Substitutions in a minibinder against a phage excisionase

The target was a phage excisionase from Gammaproteobacteria, represented by this sequence: MKWVKLKKYCQDSGDTSDAVHAKRKRGIWLDGVQCKLGPDGNIWINLVEVEKWVENGNKATNCSLRAV

The starting design was a minibinder of 78 residues: PSYAEQLAAIPENNNLAEIRIRFWDRLESIYRRGVSLEEIARITDETIAMVKRRVGDGSDKVDIIMYITASFLDKHSQ

The two are predicted to dock like this:
């Protein structure tokens, strides 16, 4: 159960779809990291990556900045 | 009918992938005409508002359109 649809994520976490979209728009969440548009056309949230982000921020972003 | 009305008419539970493809292609077409990203952002905000009025704020259509807008603007602002 690593990937859940956007609506279930909002129900379970207390987040909102507008807040998720804002995180995407601001680049705080990255496509393919915390969220993804799935092959079925639904938006999917990666709960493992969201929990990591809450605790530590974006590890992949940090690695990219240092590796360049 | 307006493009937002066409998006609202697509059955929500049958072809979310179609909405994604059509909306992305529409935005690419506008961008290739020379419309600025700032103006595209305004156009998409208006489109989102119109779709919300027709199908409701919690609609999967609205969520997909918002997600695609963010991805489009991110791609072209880099």
């Amino acid at each position: 159960m690593k990937w859940v649809k956007l609506k279930k994520y909002c129900q379970d976490s207390g987040d909102t779809s507008d807040a998720v979209h804002a995180k995407r728009k601001r680049g705080i969440w990255l496509d393919g990291v915390q969220c993804k548009l799935g092959p079925d056309g639904n938006i999917w949230i990666n709960l493992v990556e969201v929990e990591k982000w809450v605790e530590n921020g974006n590890k992949a972003t940090n690695c990219s900045l240092r590796a360049v | 009918p307006s493009y937002a009305e066409q998006l609202a008419a697509i059955p929500e539970n049958n072809n979310l992938a179609e909405i994604r493809i059509r909306f992305w292609d529409r935005l690419e077409s506008i961008y290739r005409r020379g419309v600025s990203l700032e103006e595209i952002a305004r156009i998409t905000d208006e489109t989102i508002a119109m779709v919300k009025r027709r199908v409701g704020d919690g609609s999967d259509k609205v969520d997909i359109i918002m997600y695609i807008t963010a991805s489009f603007l991110d791609k072209h602002s880099q």

All structures were generated by a model, and the effects on binding were predicted from them, not measured.

The first candidate combined Leu16→Tyr and Arg20→Met in the binder's second helix, and it came out far behind the starting design in the prediction. Leu16 had rested against target Gly41, and Arg20 against target Leu37. The variant could not be placed reliably on the target, so its contacts are unknown. A bulkier ring at position 16 or the loss of arginine at position 20 could have been responsible. The starting design remained the running best.

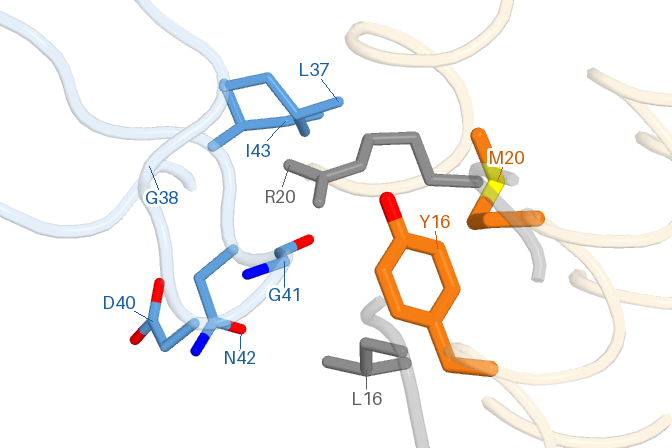
Leu16→Tyr and Arg20→Met are overlaid on the earlier pose near target Leu37 and Gly41, with old side chains in gray, new ones in orange and target residues in blue. Dashes in these pictures mark polar contacts in a single prediction; the description keeps to bonds found in a majority of the models.

With Asp45→Glu and Asp63→Met, the modelled interaction became much weaker. Asp45, in the binder's third helix, had only grazed target Lys25, whereas Asp63, in the fourth, had touched target Leu6 and hydrogen-bonded to target His21. No dependable complex emerged. Methionine is a poor substitute for a carboxylate in a hydrogen bond, which makes position 63 the likelier cause, although the substitutions were not separated.

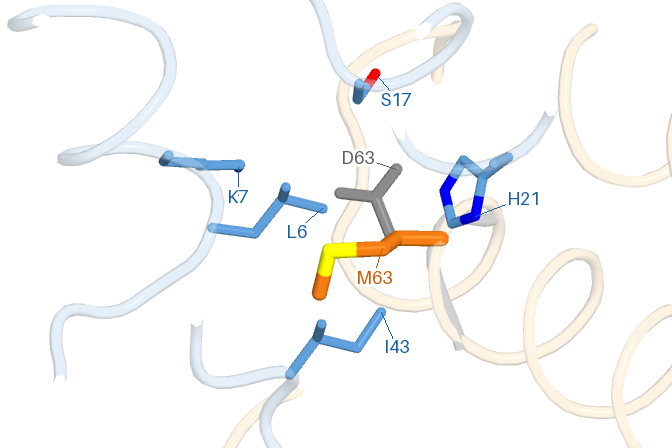
Asp63→Met is overlaid on the earlier pose beside target Leu6, Ser17 and His21.

Pairing Ser59→Glu with Tyr67→Phe reduced predicted binding. Ser59 lay in a binder loop, just within reach of target Lys7. Tyr67, on the fourth helix, was far more involved: it nestled among target Arg24, Asp31, Cys35, Lys36, Leu37 and Ile43, and made hydrogen bonds to Arg24, Asp31 and the backbone of Cys35. Phenylalanine keeps the ring but lacks the hydroxyl, a plausible cost in such a partly polar pocket. The variant's position was too uncertain to confirm this.

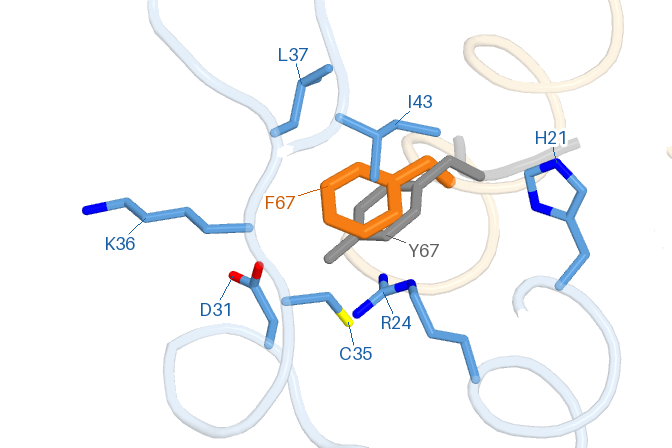
Tyr67→Phe is shown with target Arg24, Asp31, Cys35 and Leu37.

Tyr67→Asp, made alone, was disfavored by the calculation and gave no settled binding arrangement. Aspartate can accept hydrogen bonds, but it is probably too short to replace the ring against target Leu37 and Ile43. It would also bring negative charge toward target Asp31.

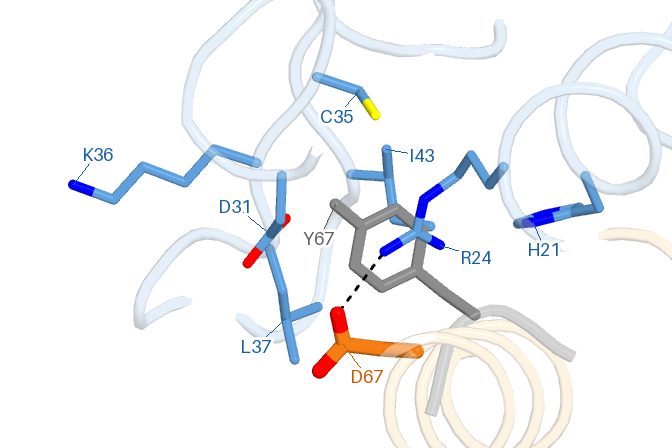
Tyr67→Asp appears among target Arg24, Asp31, Leu37 and Ile43.

The next candidate carried Asp45→Trp and Tyr67→Ile, and it fell far behind in the prediction. Its contacts could not be assigned. Isoleucine is hydrophobic but has neither the reach nor the hydroxyl that let tyrosine engage target Asp31 and Cys35. Tryptophan, meanwhile, replaced a small acid near target Lys25 with a large ring, and may have added to the loss.

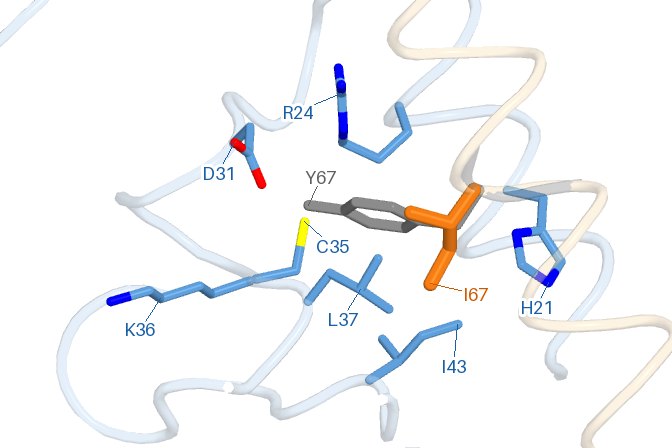
Tyr67→Ile is superimposed on the earlier pose near target Asp31, Cys35 and Ile43.

Predicted binding was greatly reduced by Tyr67→Phe together with Ala70→Asn. The binder's Ala70 had fitted against target Arg24 and Lys25, about one helical turn from the tyrosine. This pair removed the hydroxyl again while enlarging its neighbor, and without a trustworthy structure the two effects could not be told apart.

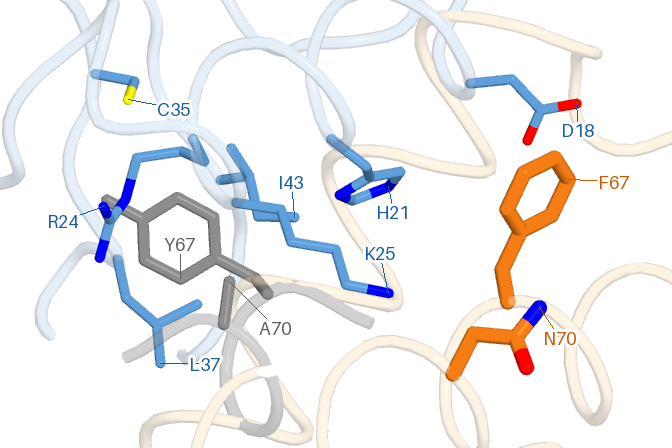
Tyr67→Phe and Ala70→Asn are drawn on the earlier pose with target Arg24, Lys25 and Cys35.

The calculation strongly disfavored Asp63→Tyr with Ala70→Arg. Both put large side chains where small ones had met the target, the first at its Leu6 and His21 and the second at its Arg24 and Lys25. The model found no convincing fit. Loss of the aspartate's hydrogen bond was one possible cause, but the pair gave no verdict on either substitution alone.

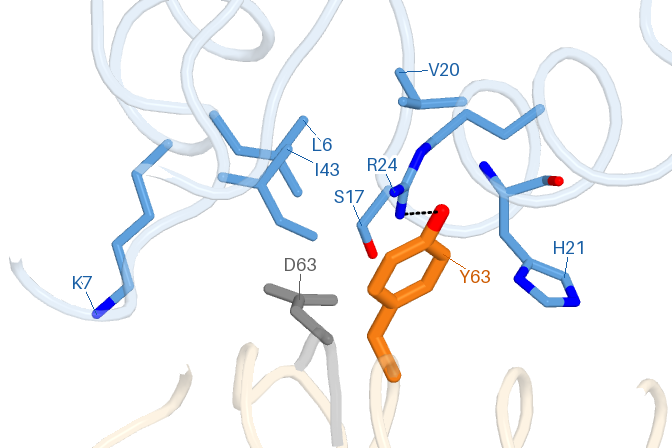
Asp63→Tyr is shown beside target Leu6, Ser17 and His21.

Ser59→Tyr and Ile68→Phe made the modelled interaction much weaker and left the binder's placement unresolved. Its Ile68 had leaned on target Leu37, where a broad, rigid ring may fit less readily than an aliphatic side chain. The new tyrosine in the loop near target Lys7 could also have interfered.

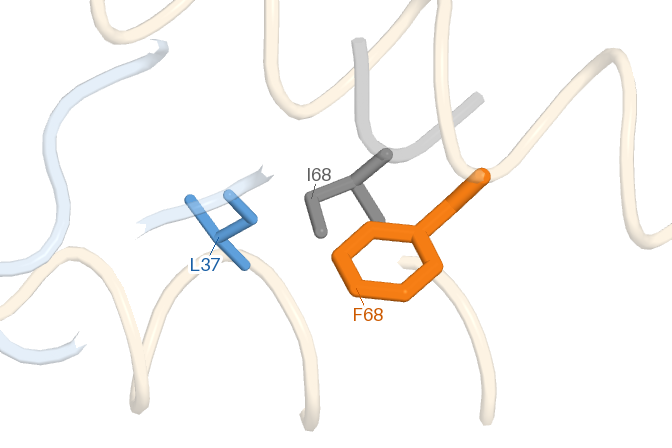
Ile68→Phe is shown next to target Leu37.

A candidate with Val51→Ala and Ile68→Leu came out ahead in the prediction. Position 51, in the third helix, had no consistent contact with the target before or after, and Leu68 met target Leu37 as isoleucine had. The differences appeared elsewhere: binder Ile64 gained contacts with target Leu37 and Gly41, while binder Leu16 lost its contact with that glycine. A smaller residue at 51 or different branching at 68 may have let the helices settle differently. Both substitutions were carried forward in the new running best.

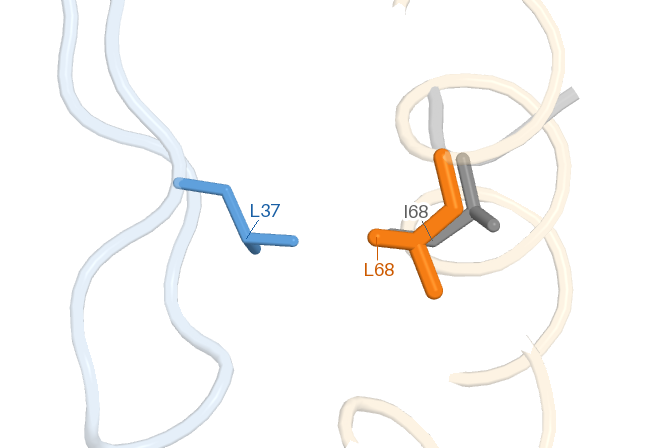
Ile68→Leu is shown next to target Leu37.

Against that design, Tyr67→Leu with Leu68→Phe sharply reduced predicted binding. In the running best, Tyr67 filled the same pocket as before and hydrogen-bonded to target Asp31 and the backbone of target Cys35 and Lys36. A leucine side chain cannot make those bonds, and phenylalanine may again have been awkward beside target Leu37. There was no reliable complex in which to check either idea.

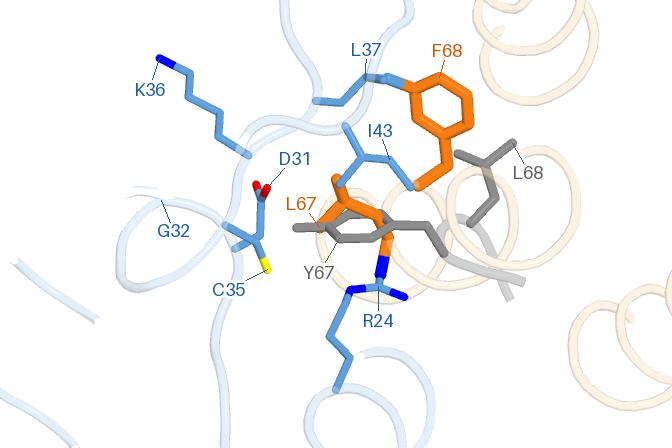
Tyr67→Leu and Leu68→Phe appear with target Asp31, Cys35, Lys36 and Leu37.

Lys52→Tyr and Asp63→Leu were heavily disfavored by the calculation, which gave no clear binding position. The binder's Lys52 had made only marginal contact with target Asp18, while its Asp63 still met target Leu6 and His21. Leucine resembles aspartate in shape but is nonpolar, so the result was consistent with a need for polarity at 63, though the tyrosine may have contributed.

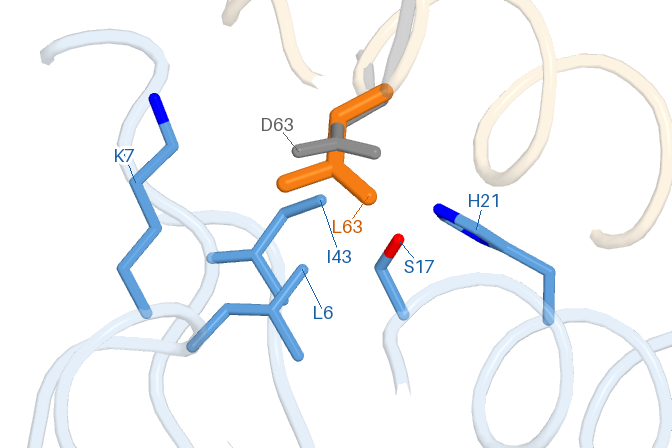
Asp63→Leu is overlaid on the earlier pose near target Leu6, Ser17 and His21.

Asp63→Thr on its own left the modelled interaction far weaker. This isolated the importance of the aspartate, although the new contacts could not be determined. Threonine can form hydrogen bonds, so polarity alone was evidently insufficient. The charge or geometry of the carboxylate near target His21 probably mattered, which would also fit the results with methionine, tyrosine and leucine.

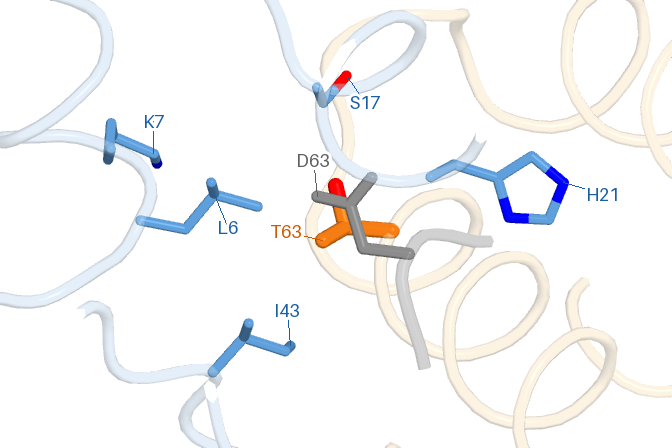
Asp63→Thr is drawn with target Leu6, Lys7, Ser17 and His21.

The combination of Tyr67→Val and Ala70→Phe finished far behind the running best in the prediction, with no well-defined complex. Valine would be expected to leave much of the tyrosine's pocket empty and to give up the hydrogen bond to target Asp31. Phenylalanine added a bulky ring where alanine had touched target Arg24, and its separate effect is unknown.

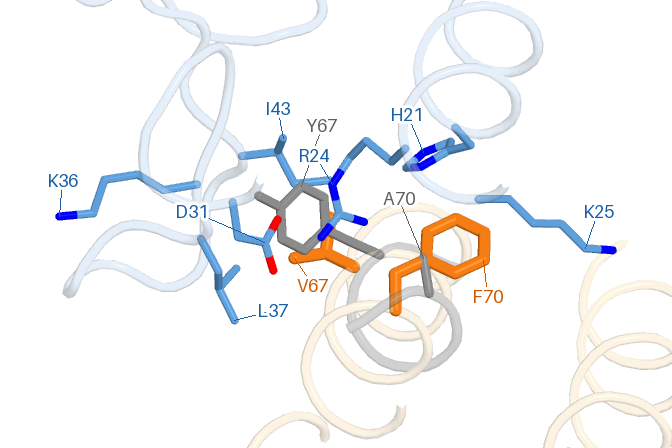
Tyr67→Val and Ala70→Phe are shown near target Arg24, Lys25 and Asp31.

Predicted binding dropped steeply with Asp60→Tyr and Tyr67→Thr. Asp60, early in the binder's fourth helix, had formed a salt bridge with target Lys7, which a neutral tyrosine cannot maintain. Threonine retained a hydroxyl at 67, but presumably held it too close to the helix to reach target Asp31. The variant could not be positioned with any certainty.

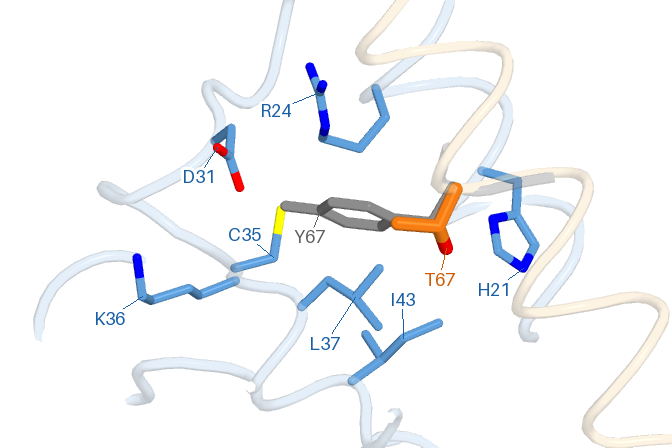
Tyr67→Thr is superimposed on the earlier pose among target Arg24, Asp31 and Cys35.

Ala41→Asp with Ile64→Leu made the modelled interaction stronger. Ala41, in the binder's third helix, had no regular partner on the target, whereas the aspartate formed a salt bridge with target Lys25. Leu64 kept the contact with target Leu37 but not the one with Gly41. Elsewhere, binder Lys52 gained a salt bridge to target Asp18, binder Asp63 switched its hydrogen bond from target His21 to Ser17, and binder Met66 came against that serine. Binder Leu68 lost touch with target Leu37. Better charge pairing is a reasonable explanation, but so is the reshaped side chain at 64. Both substitutions joined the running best.

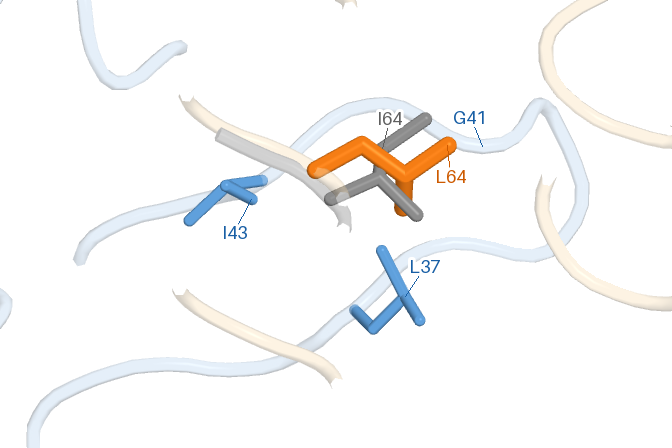
Ile64→Leu appears beside target Leu37, Gly41 and Ile43.

The candidate bearing Arg20→Glu and Asp74→Leu was strongly disfavored by the calculation. Binder Arg20 had lain along target Leu37 and hydrogen-bonded to the backbone of target Gly38, while binder Asp74 had paired with target Arg24. Glutamate lacks arginine's length and hydrogen-bond donors, and leucine cannot form a salt bridge. Either loss might account for the result, and no credible bound structure was obtained.

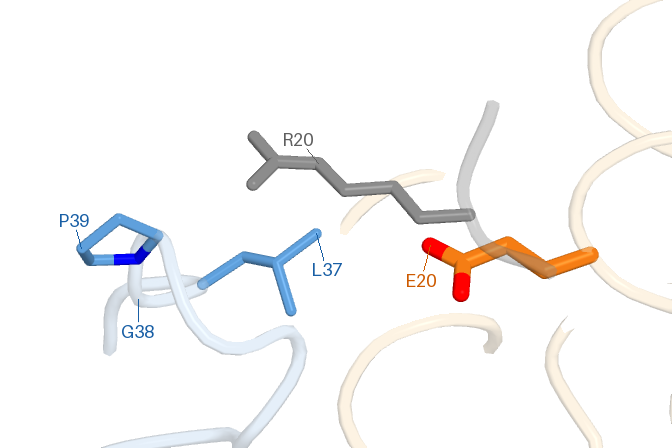
Arg20→Glu is drawn on the earlier pose with target Leu37, Gly38 and Pro39.

Asp45→Glu and Ala70→Asn left predicted binding essentially unchanged. Glutamate preserved the salt bridge that Asp45 by then made with target Lys25. Asn70 exchanged alanine's contact with target Arg24 for one with Lys25 and a hydrogen bond to the backbone of target His21. Binder Ala17, Asp63 and Leu64 picked up interactions with target Asp40, His21 and Gly41, respectively. However, binder Met66 lost its contact with target Ser17 and its backbone hydrogen bond to His21, and binder Tyr67 lost its bond to the backbone of target Lys36.

These gains and losses may have cancelled, and neither substitution was kept. Their tolerance here suggests that the earlier candidates containing them suffered mainly from the changes at 63 and 67, although the surrounding sequence differed.

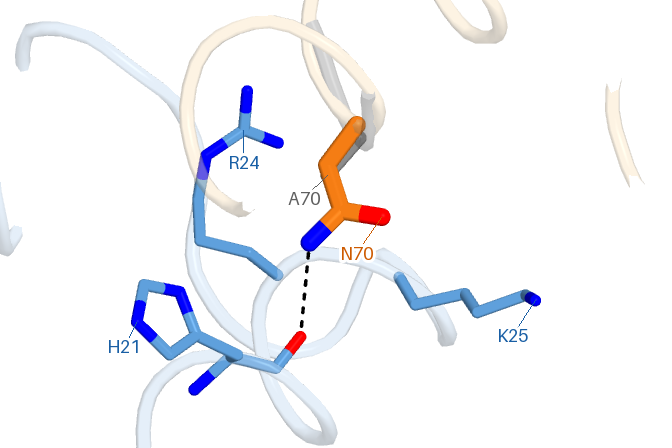
Ala70→Asn is shown with target His21, Arg24 and Lys25.

Ala70→Arg, as a single substitution, improved predicted binding and was carried into the running best. Alanine had touched only target Arg24, while arginine lay against both Arg24 and Lys25, despite bringing its positive charge close to the lysine. In the second helix, binder Ala17 gained a contact and a backbone-to-backbone hydrogen bond with target Asp40, and binder Arg20 reached target Gly41. The salt bridges from binder Asp41 and Asp45 to target Lys25 disappeared, as did the one from binder Lys52 to target Asp18. The added packing and backbone bond apparently outweighed these electrostatic costs. The result also points to Asp63→Tyr as the likelier problem in the earlier pair containing this arginine.

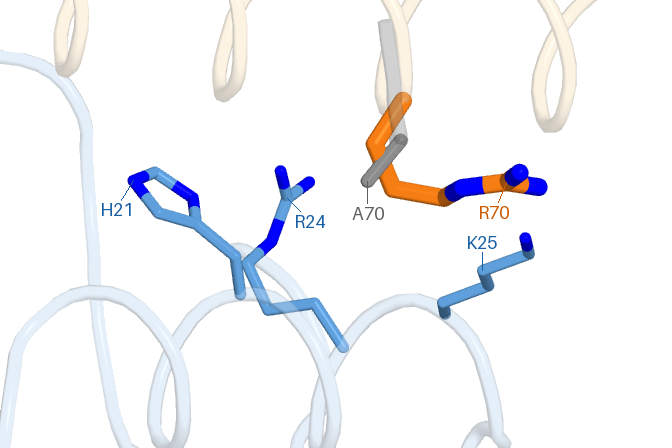
Ala70→Arg is shown with target His21, Arg24 and Lys25.

With Met66→Tyr, the modelled interaction became much weaker, and methionine was retained. Both side chains rested on target His21. Binder Asp63 gained a packing contact with that histidine and binder Asp74 a salt bridge with target Arg24, while the backbone hydrogen bond between binder Ala17 and target Asp40 was lost. The stiffer ring may have shifted the binder, but these modest contact changes do not explain so large a decline.

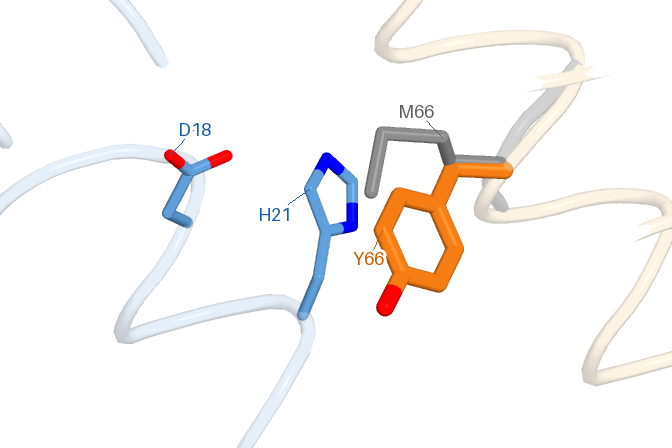
Met66→Tyr appears near target Asp18 and His21.

The best design overall contained Ala41→Asp, Val51→Ala, Ile64→Leu, Ile68→Leu and Ala70→Arg. It came out far ahead of the starting design in the prediction, and its interface was modelled with confidence.

Its sequence was: PSYAEQLAAIPENNNLAEIRIRFWDRLESIYRRGVSLEEIDRITDETIAMAKRRVGDGSDKVDLIMYLTRSFLDKHSQ

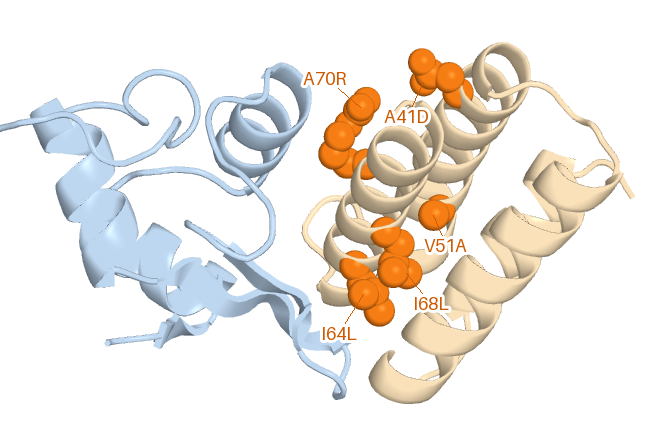
The whole final complex is shown with the target in pale blue, the binder in pale orange and the side chains that differ from the start as orange spheres.

Against this target, the predictions favored an interface carried mainly by the binder's fourth helix, with Tyr67 and Asp63 as the best-supported positions. Position 67 called for an aromatic ring tipped with a hydroxyl, able to lie among target Arg24, Leu37 and Ile43 while bonding to target Asp31 and the backbone of Cys35 and Lys36. Position 63 called for a short carboxylate beside target Leu6, within hydrogen-bonding reach of Ser17 and His21. Every candidate that replaced either residue was disfavored, including the single substitutions.

Around those anchors, the predictions favored aliphatic side chains at 64 and 68 against target Leu37, both leucine in the best design, though neither was tested alone. They preferred flexible methionine at 66 against target His21, and arginine at 70 along target Arg24 and Lys25 despite the like charges. The best design also kept binder Asp60 paired with target Lys7 and binder Ser71 bonded to target Arg24, while its Leu16, Ala17 and Arg20 covered the target's stretch from Leu37 to Gly41. The calculations argued most directly against replacing Tyr67 or Asp63 and against tyrosine at 66. On the less certain evidence of paired substitutions, they also argued against phenylalanine at 68 and against giving up the binder's Arg20.